# Reading the interface of a minibinder for a UPF0506 protein

The starting design is an 82-residue minibinder with three helices. Its target is a UPF0506 domain-containing protein from the tapeworm family Hymenolepididae, possibly just one domain of the full protein.

Target sequence: MYALNLVLFACFFALVKSQGVCKNFGEWCDGTVFNRCCGNLQCELTGAFNGVCVFCLNKNHMCLHDSECCSGKCHWYKVCE

Starting design: GPATVAKALIEIAKILLKLVKKKIKKKKKEDDDEDADPIVKFLEKMIEQTEELVEKNEDNDDAMEQFIAGLLTFIGFLKAIL

Here is the predicted structure of the unmutated complex.
């Protein structure tokens, strides 16, 4: 009974630690879940682990989906138009 | 340890980047798309910067977890290009 409570407590702290506070518009982000942008904001990277939260990705920035780019187009080589 | 995992992921990323460069070169020849060249330079910069960070922070397990998470995301971007 106490072992189950200890496990639940440890899992809760791990989840809270890993969730972190998301970053708002214009704040620093690193492209990881640990320093992620809030909501639909995108992490616009300028180097390894160094970016800024923006509403949409500008031309020549890494993307996965068209909706992430300000232009609405993510090239096949995964860069915003 | 986590530094060993991060270093292995860096080597995987280097291999994937070589394949991405081949694919971009093939597509460039077919479509003459000059816009792809800057992304290769940026991807190379990111690998180099990450390798430096891993080396400087070898004994910092929290930093290694961050680098591993970022490397997995970066590898995903490379695979998405392929």
């Amino acid at each position: 009974m106490y072992a189950l409570n200890l496990v639940l407590f440890a899992c809760f702290f791990a989840l809270v630690k890993s969730q972190g506070v998301c970053k708002n518009f214009g704040e620093w982000c690193d492209g990881t879940v640990f320093n992620r942008c809030c909501g639909n904001l995108q992490c616009e990277l300028t180097g390894a682990f160094n970016g800024v939260c923006v509403f949409c990705l500008n031309k020549n920035h890494m993307c996965l989906h068209d909706s992430e780019c300000c232009s609405g187009k993510c090239h096949w080589y995964k860069v915003c138009e | 340890g986590p530094a060993t995992v991060a270093k292995a992921l860096i080597e995987i990323a280097k291999i994937l980047l070589k394949l991405v460069k081949k694919k971009i070169k093939k597509k460039k020849k077919e479509d003459d798309d000059e816009d792809a060249d800057p992304i290769v330079k940026f991807l190379e910069k990111m690998i180099e910067q990450t390798e430096e960070l891993v080396e400087k922070n070898e004994d910092n397990d929290d930093a290694m977890e961050q680098f591993i998470a970022g490397l997995l995301t970066f590898i995903g971007f490379l695979k998405a290009i392929l």

All structures here are predicted, and every verdict on binding is computed from them rather than measured.

Binder helix 2 lies along the target strand L45 to G47 and the loop residues A48 and F49 beyond it. Helix 3 reaches target D30, T32, F34, F49, M62, Y77 and K78, while helix 1 leans on target W76. Each step alters the baseline, meaning the best design so far. Residues belong to the binder unless marked as the target's.

## 1. A63K

A63, in helix 3, has no consistent contact with the target. Is binding predicted to increase, decrease or stay unchanged with A63K?

It is predicted to increase, and A63K joins the baseline. K63 makes no lasting contact either, but nearby E65 gains a salt bridge with target K17. Any benefit is probably indirect.

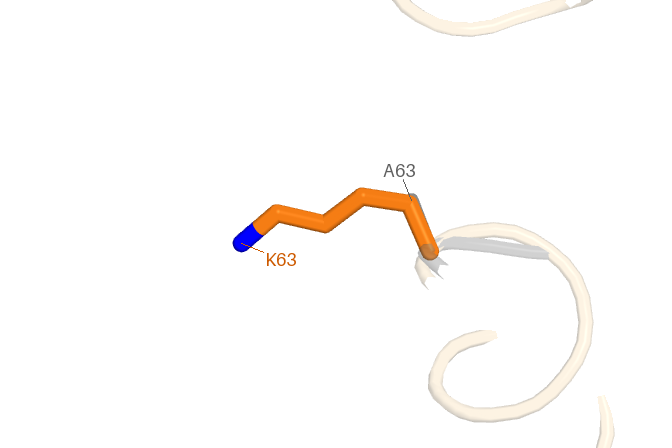
A63K, with the old binder laid onto the new pose, the old side chain gray and the new one orange; target residues, blue in other close-ups, are too distant to draw. Each close-up shows one of several predicted models, with close polar atoms joined by dashes; the description keeps to bonds found in a majority of the models.

## 2. I24F

I24, in helix 1, rests against target W76. If we introduce I24F, should we expect the binder to improve?

No, expect a decline, so I24 stays. The variant cannot be placed on the target with confidence. A rigid aromatic ring may fit poorly beside the tryptophan, though there are no reliable contacts to confirm this.

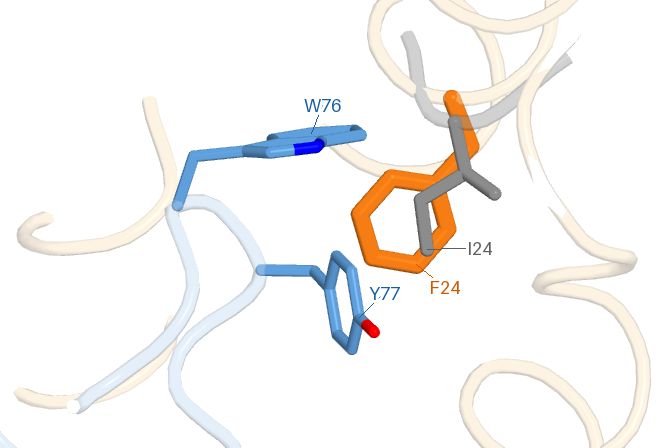
I24F beside target W76 and Y77.

## 3. L72M

L72, in helix 3, grazes target V7, A10 and C11. Would L72M hurt how the binder sticks?

No, the prediction shows no real effect, and the baseline stands. M72 finds no regular partner, and L53 loses contact with target F49. Position 72 seems too peripheral for this hydrophobic exchange to matter.

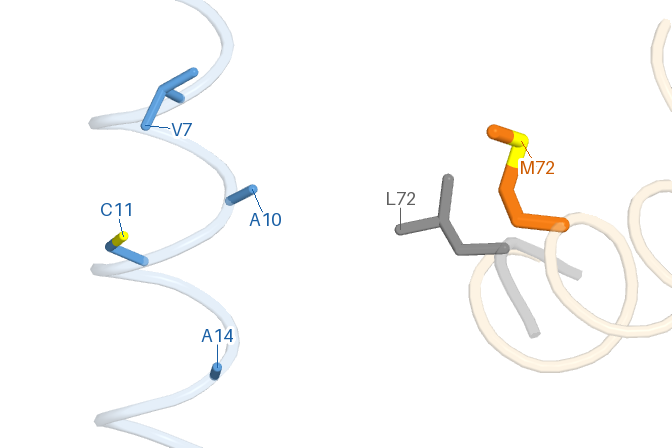
L72M with target V7, A10, C11 and A14.

## 4. E34D

E34, in a binder loop, brushes target H75 and Y77. After E34D, does the binder hold on more or less avidly?

Apparently neither: modelled binding is about the same, and E34 remains. Aspartate keeps the charge on a shorter side chain and has no persistent contact, suggesting that the original light touch contributes little.

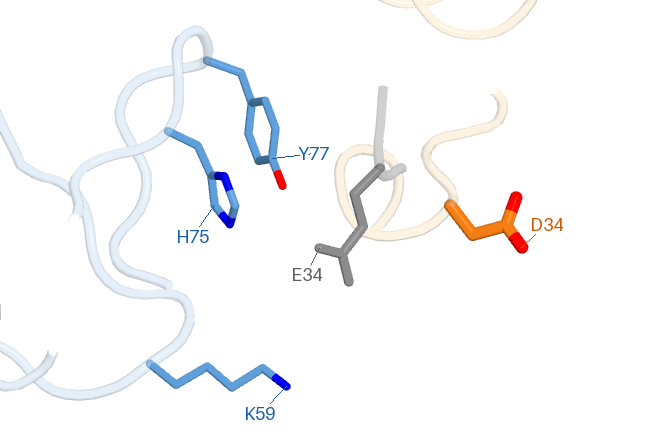
E34D with target K59, H75 and Y77.

## 5. F67L

F67, in helix 3, lies against target F49. Would the F67L variant bind more weakly than the baseline, or more strongly?

More weakly, by prediction, so it is dropped. L67 still meets target F49, but L53 no longer does, and the salt bridge from E65 to target K17 disappears. An aromatic ring may support this hydrophobic cluster better than the smaller leucine.

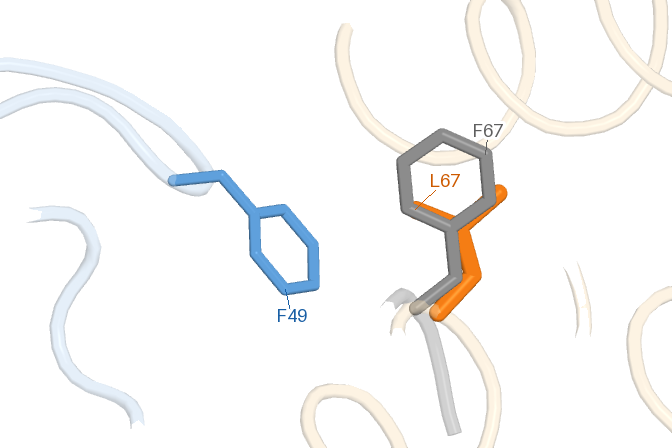
F67L beside target F49.

## 6. F77Q

F77, in helix 3, packs against target M62 and K78. Does the F77Q variant outperform the baseline at binding?

No, it is predicted to underperform and is set aside. Q77 retains only target M62, while F42 loses target G47 and E65 loses its salt bridge. A polar amide is probably a poor match for methionine and the hydrocarbon stem of lysine.

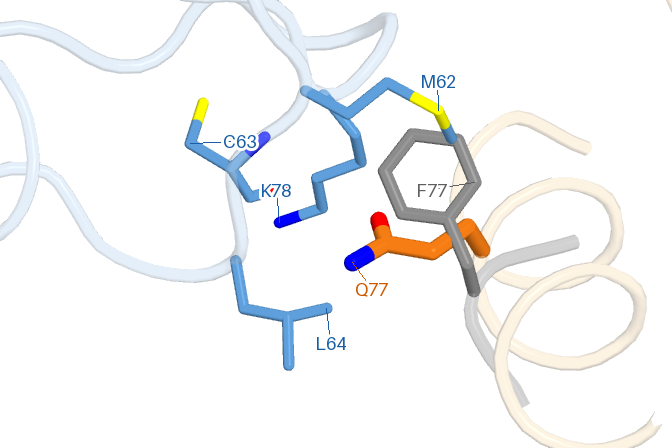
F77Q among target M62, C63, L64 and K78.

## 7. E65A, F67Y, A69E and L72I

In helix 3, E65 pairs with target K17, F67 meets target F49, A69 sits on target T32 and F34, and L72 skims target V7, A10 and C11. Together, do E65A, F67Y, A69E and L72I increase binding, decrease it or leave it unchanged?

Computed binding is essentially unchanged, and none is kept. Y67 and E69 have the same partners as before, A65 gives up the salt bridge for a faint touch on target F34, and I72 has no stable contact. The salt bridge looks dispensable, although opposing effects could be cancelling.

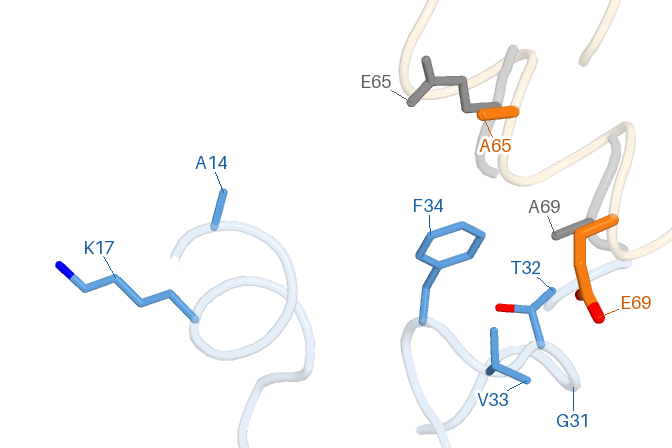
A69E and E65A with target residues including K17, T32 and F34.

## 8. F42M, Q66E, A69P and F77R

F42, in helix 2, covers target L45, T46, G47 and M62. In helix 3, Q66 hydrogen-bonds to target D30, A69 meets target T32 and F34, and F77 meets target M62 and K78. Should we expect improvement from F42M, Q66E, A69P and F77R?

No, expect a steep decline; the baseline holds. No trustworthy pose emerges. Proline can disrupt a helix, glutamate may repel target D30, and two aromatic rings leave the interface, but the blame cannot be assigned to any one substitution.

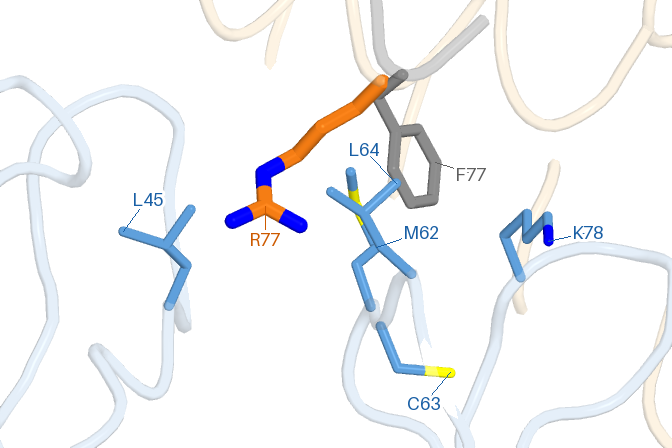
F77R with target L45, M62, C63, L64 and K78.

## 9. L9F

L9, in helix 1, only just reaches target V7. Would L9F hurt the binder's grip?

No, it is predicted to make little difference, and L9 is retained. Despite its size, F9 establishes no dependable contact, probably because it lies outside the main interface.

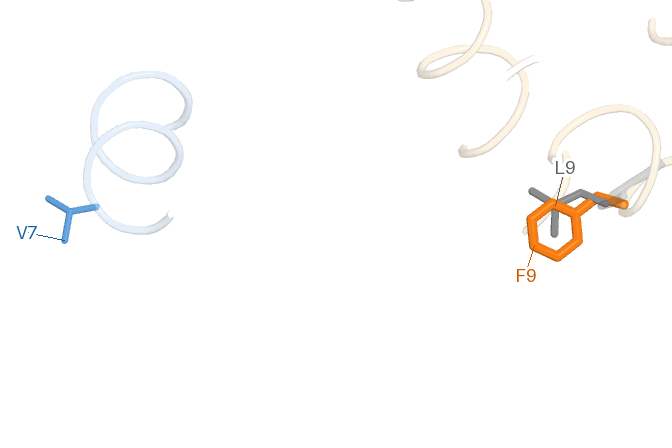
L9F near target V7.

## 10. E34Y, D35I, I39V and L43I

Loop residues E34 and D35 lightly touch target Y77, with E34 also brushing target H75. In helix 2, I39 rests on target V79 and L43 grazes target M62. After E34Y, D35I, I39V and L43I, is binding more or less avid?

Less avid, according to the model, so all four are discarded. Y34 packs against target W76 and Y77, I35 and V39 keep their predecessors' contacts, and I43 has no lasting one. F74 gains target M62, while F42 loses target G47. The contacts do not readily explain the decline, and added packing evidently guarantees nothing.

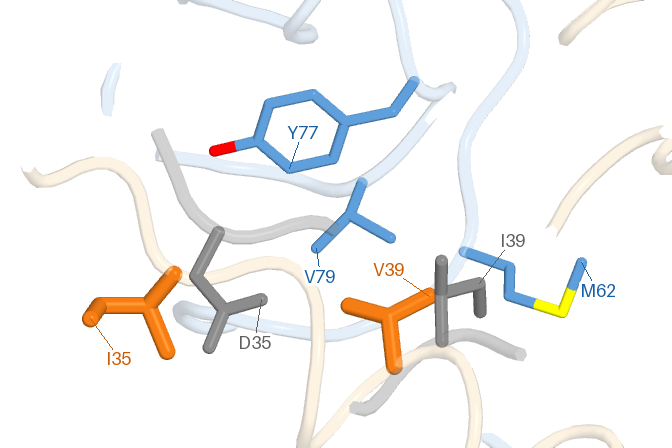
I39V and D35I with target M62, Y77 and V79.

## 11. K45R

K45, in helix 2, hydrogen-bonds to the backbone of target T46. Would the K45R variant bind more weakly or more strongly than the baseline?

Probably neither: the two are predicted to be roughly equal, and K45 stays. R45 makes the same bond, so either long, positively charged donor seems to serve.

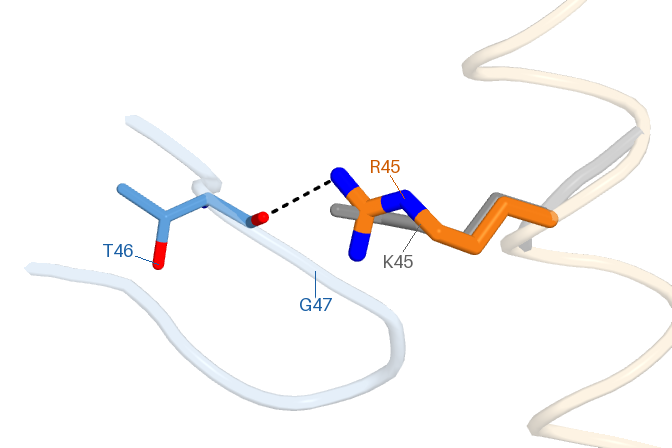
K45R beside target T46 and G47.

## 12. M46I, Q49W, E65Y and F77E

In helix 2, M46 lies over target G47 and A48, and Q49 both touches target A48 and hydrogen-bonds to its backbone. E65 pairs with target K17, and F77 contacts target M62 and K78. Does a variant with M46I, Q49W, E65Y and F77E outperform the baseline?

No, its predicted binding is far poorer, and it is rejected. Its placement on the target is uncertain. Bulk at position 49 or charge at position 77 could be responsible, but this step separates neither from the other changes.

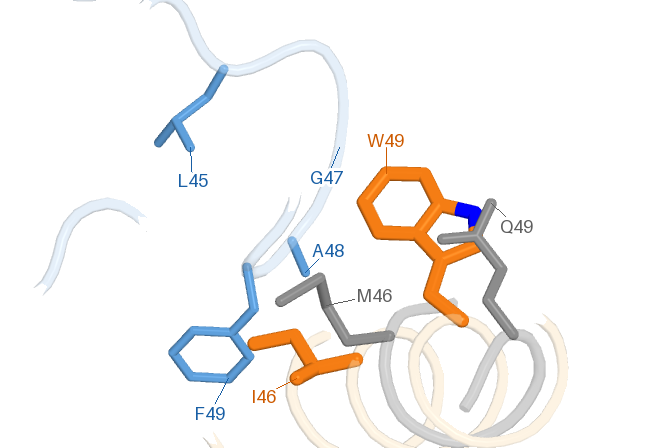
Q49W and M46I with target L45, G47, A48 and F49.

## 13. I39Q

I39, in helix 2, makes a hydrophobic contact with target V79. Should binding after I39Q be classed as increased, decreased or unchanged?

Increased, in the prediction, and I39Q is carried forward. Q39 hydrogen-bonds to the backbone of target Y77 and K78. F77 also gains target L64, while E65 loses its salt bridge. The amide probably satisfies backbone groups that an isoleucine or valine side chain cannot bond with.

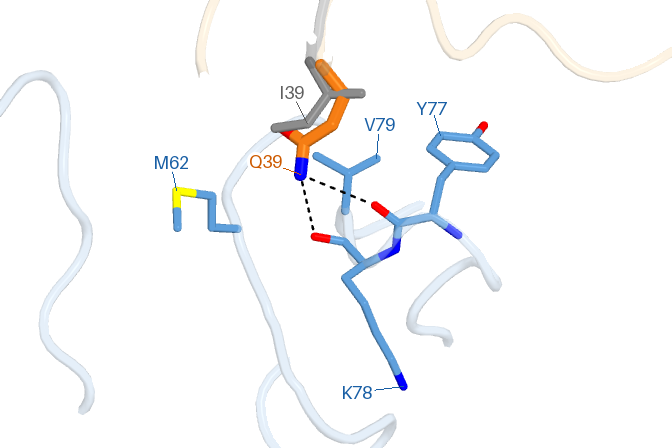
I39Q with target M62, Y77, K78 and V79.

## 14. Q49Y

Q49 sits against target A48 and bonds to its backbone. If we introduce Q49Y, should the binder improve?

No, a large decline is expected, and Q49 is kept. The model settles on no reliable arrangement. Tyrosine probably cannot reproduce glutamine's hydrogen bond in the same space, a reading that also fits the tryptophan in step 12.

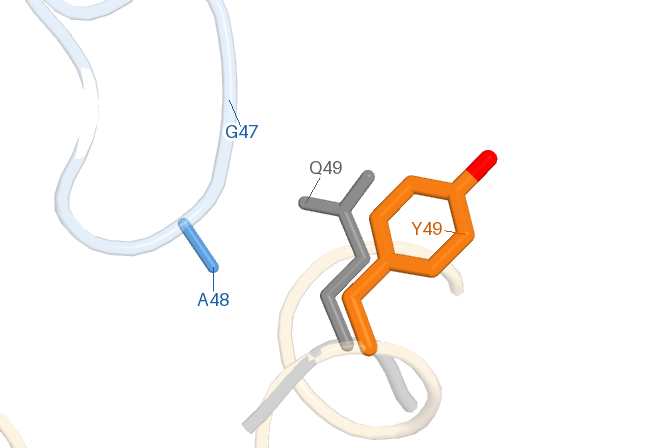
Q49Y beside target G47 and A48.

## 15. K23W

K23, in helix 1, lies against target W76. Would K23W hurt how the binder sticks?

Yes, it is predicted to hurt badly, so the baseline is unaltered. W23 scarcely reaches target W76, and Q39 loses its bond to the backbone of target K78. A flexible lysine may drape along the target's ring in a way that a second bulky ring cannot.

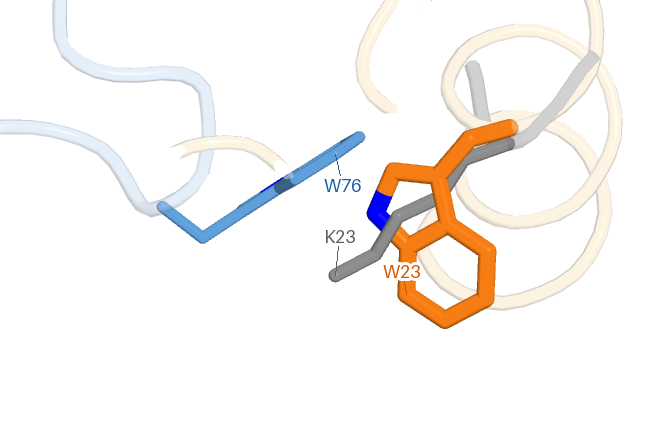
K23W beside target W76.

## 16. F77I

F77 now contacts target M62, L64 and K78. After F77I, does the binder bind more or less avidly?

More avidly, the model suggests, and F77I enters the baseline. I77 keeps target M62 and K78 but not L64, while F42 picks up target L45 and I81 picks up target W76. Given the decline with glutamine, this site seems to prefer a hydrophobic side chain, and a compact one may let neighbouring residues settle closer.

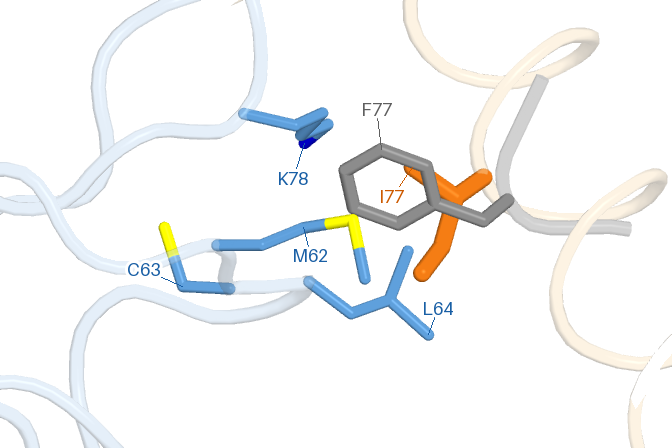
F77I among target M62, C63, L64 and K78.

## 17. M46L, Q66K, F67Y and T73R

M46 covers target G47 and A48, Q66 bonds to target D30, and both Q66 and F67 touch target F49. T73, in helix 3, has no regular partner. Would M46L, Q66K, F67Y and T73R together make binding weaker or stronger?

Stronger, by prediction, and all four are adopted. L46 adds target M62 to the earlier contacts, K66 and Y67 lie against target F49, and R73 brushes target G31. The bond to target D30 goes, F42 loses target G47, and A69 loses target F34. Better hydrophobic packing by L46 is plausible, but no substitution can be credited alone.

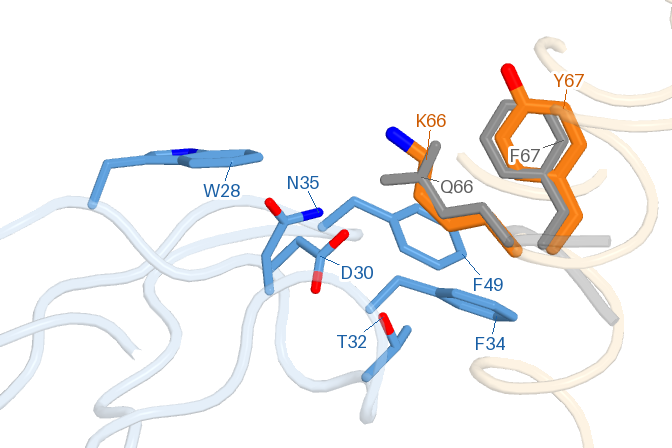
Q66K and F67Y with target residues including D30, T32, F34 and F49.

## 18. G70K

G70, in helix 3, makes only glancing contact with target T32 and F49. Does the G70K variant outperform the baseline?

No, it is predicted to fall far short, and G70 stays. K70 packs against both residues and hydrogen-bonds to the backbone of target D30 and A48. However, F42 loses target L45 and T46, and Q39 loses its packing against target Y77. The long side chain may wedge the partners out of register where glycine allows a close approach.

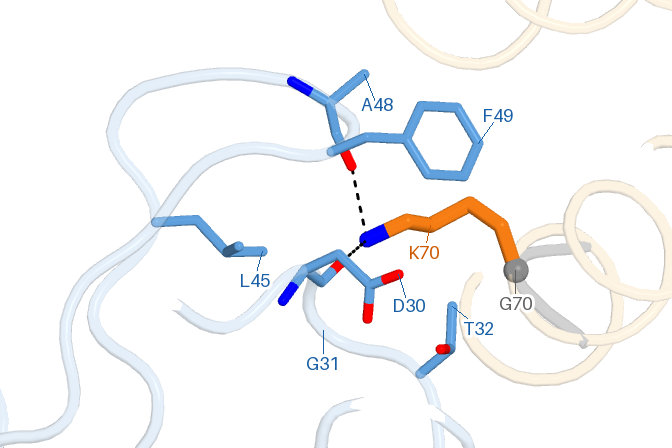
G70K, with the old binder laid onto the new pose, among target D30, G31, T32, L45, A48 and F49.

## What this target wants from a binder

The best design comes from step 17 and carries I39Q, M46L, A63K, Q66K, F67Y, T73R and F77I. It is predicted to bind far better than the starting design, with a confidently modelled interface.

Final design: GPATVAKALIEIAKILLKLVKKKIKKKKKEDDDEDADPQVKFLEKLIEQTEELVEKNEDNDDKMEKYIAGLLRFIGILKAIL

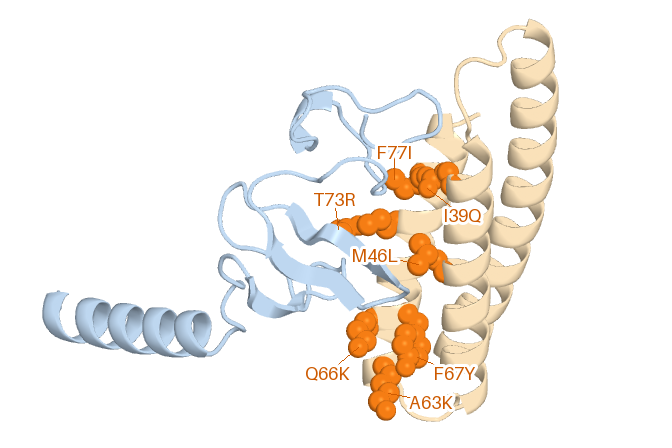
The whole final complex, with the target pale blue, the binder pale orange and side chains that differ from the start as orange spheres.

The predictions favor a hydrophobic centre, with F42, L46 and a compact I77 gathered around target M62. Beside it, they favor polar side chains that bond to the target's backbone: glutamine at 39 for target Y77 and K78, lysine or arginine at 45 for target T46, and glutamine at 49 for target A48.

The target's aromatic residues provide further footholds. Target F49 is surrounded by T50, L53, K66 and position 67, where an aromatic ring appears preferable. Target W76 is met by the nonaromatic chains of K23, I24, K27 and I81. Lysine at 63 is also favored, apparently indirectly.

The predictions argue against aromatic bulk at 23, 24 and 49, a polar residue at 77, and a long side chain at 70, even one that makes new hydrogen bonds. Conservative changes at the peripheral positions 9, 34 and 72 offer little.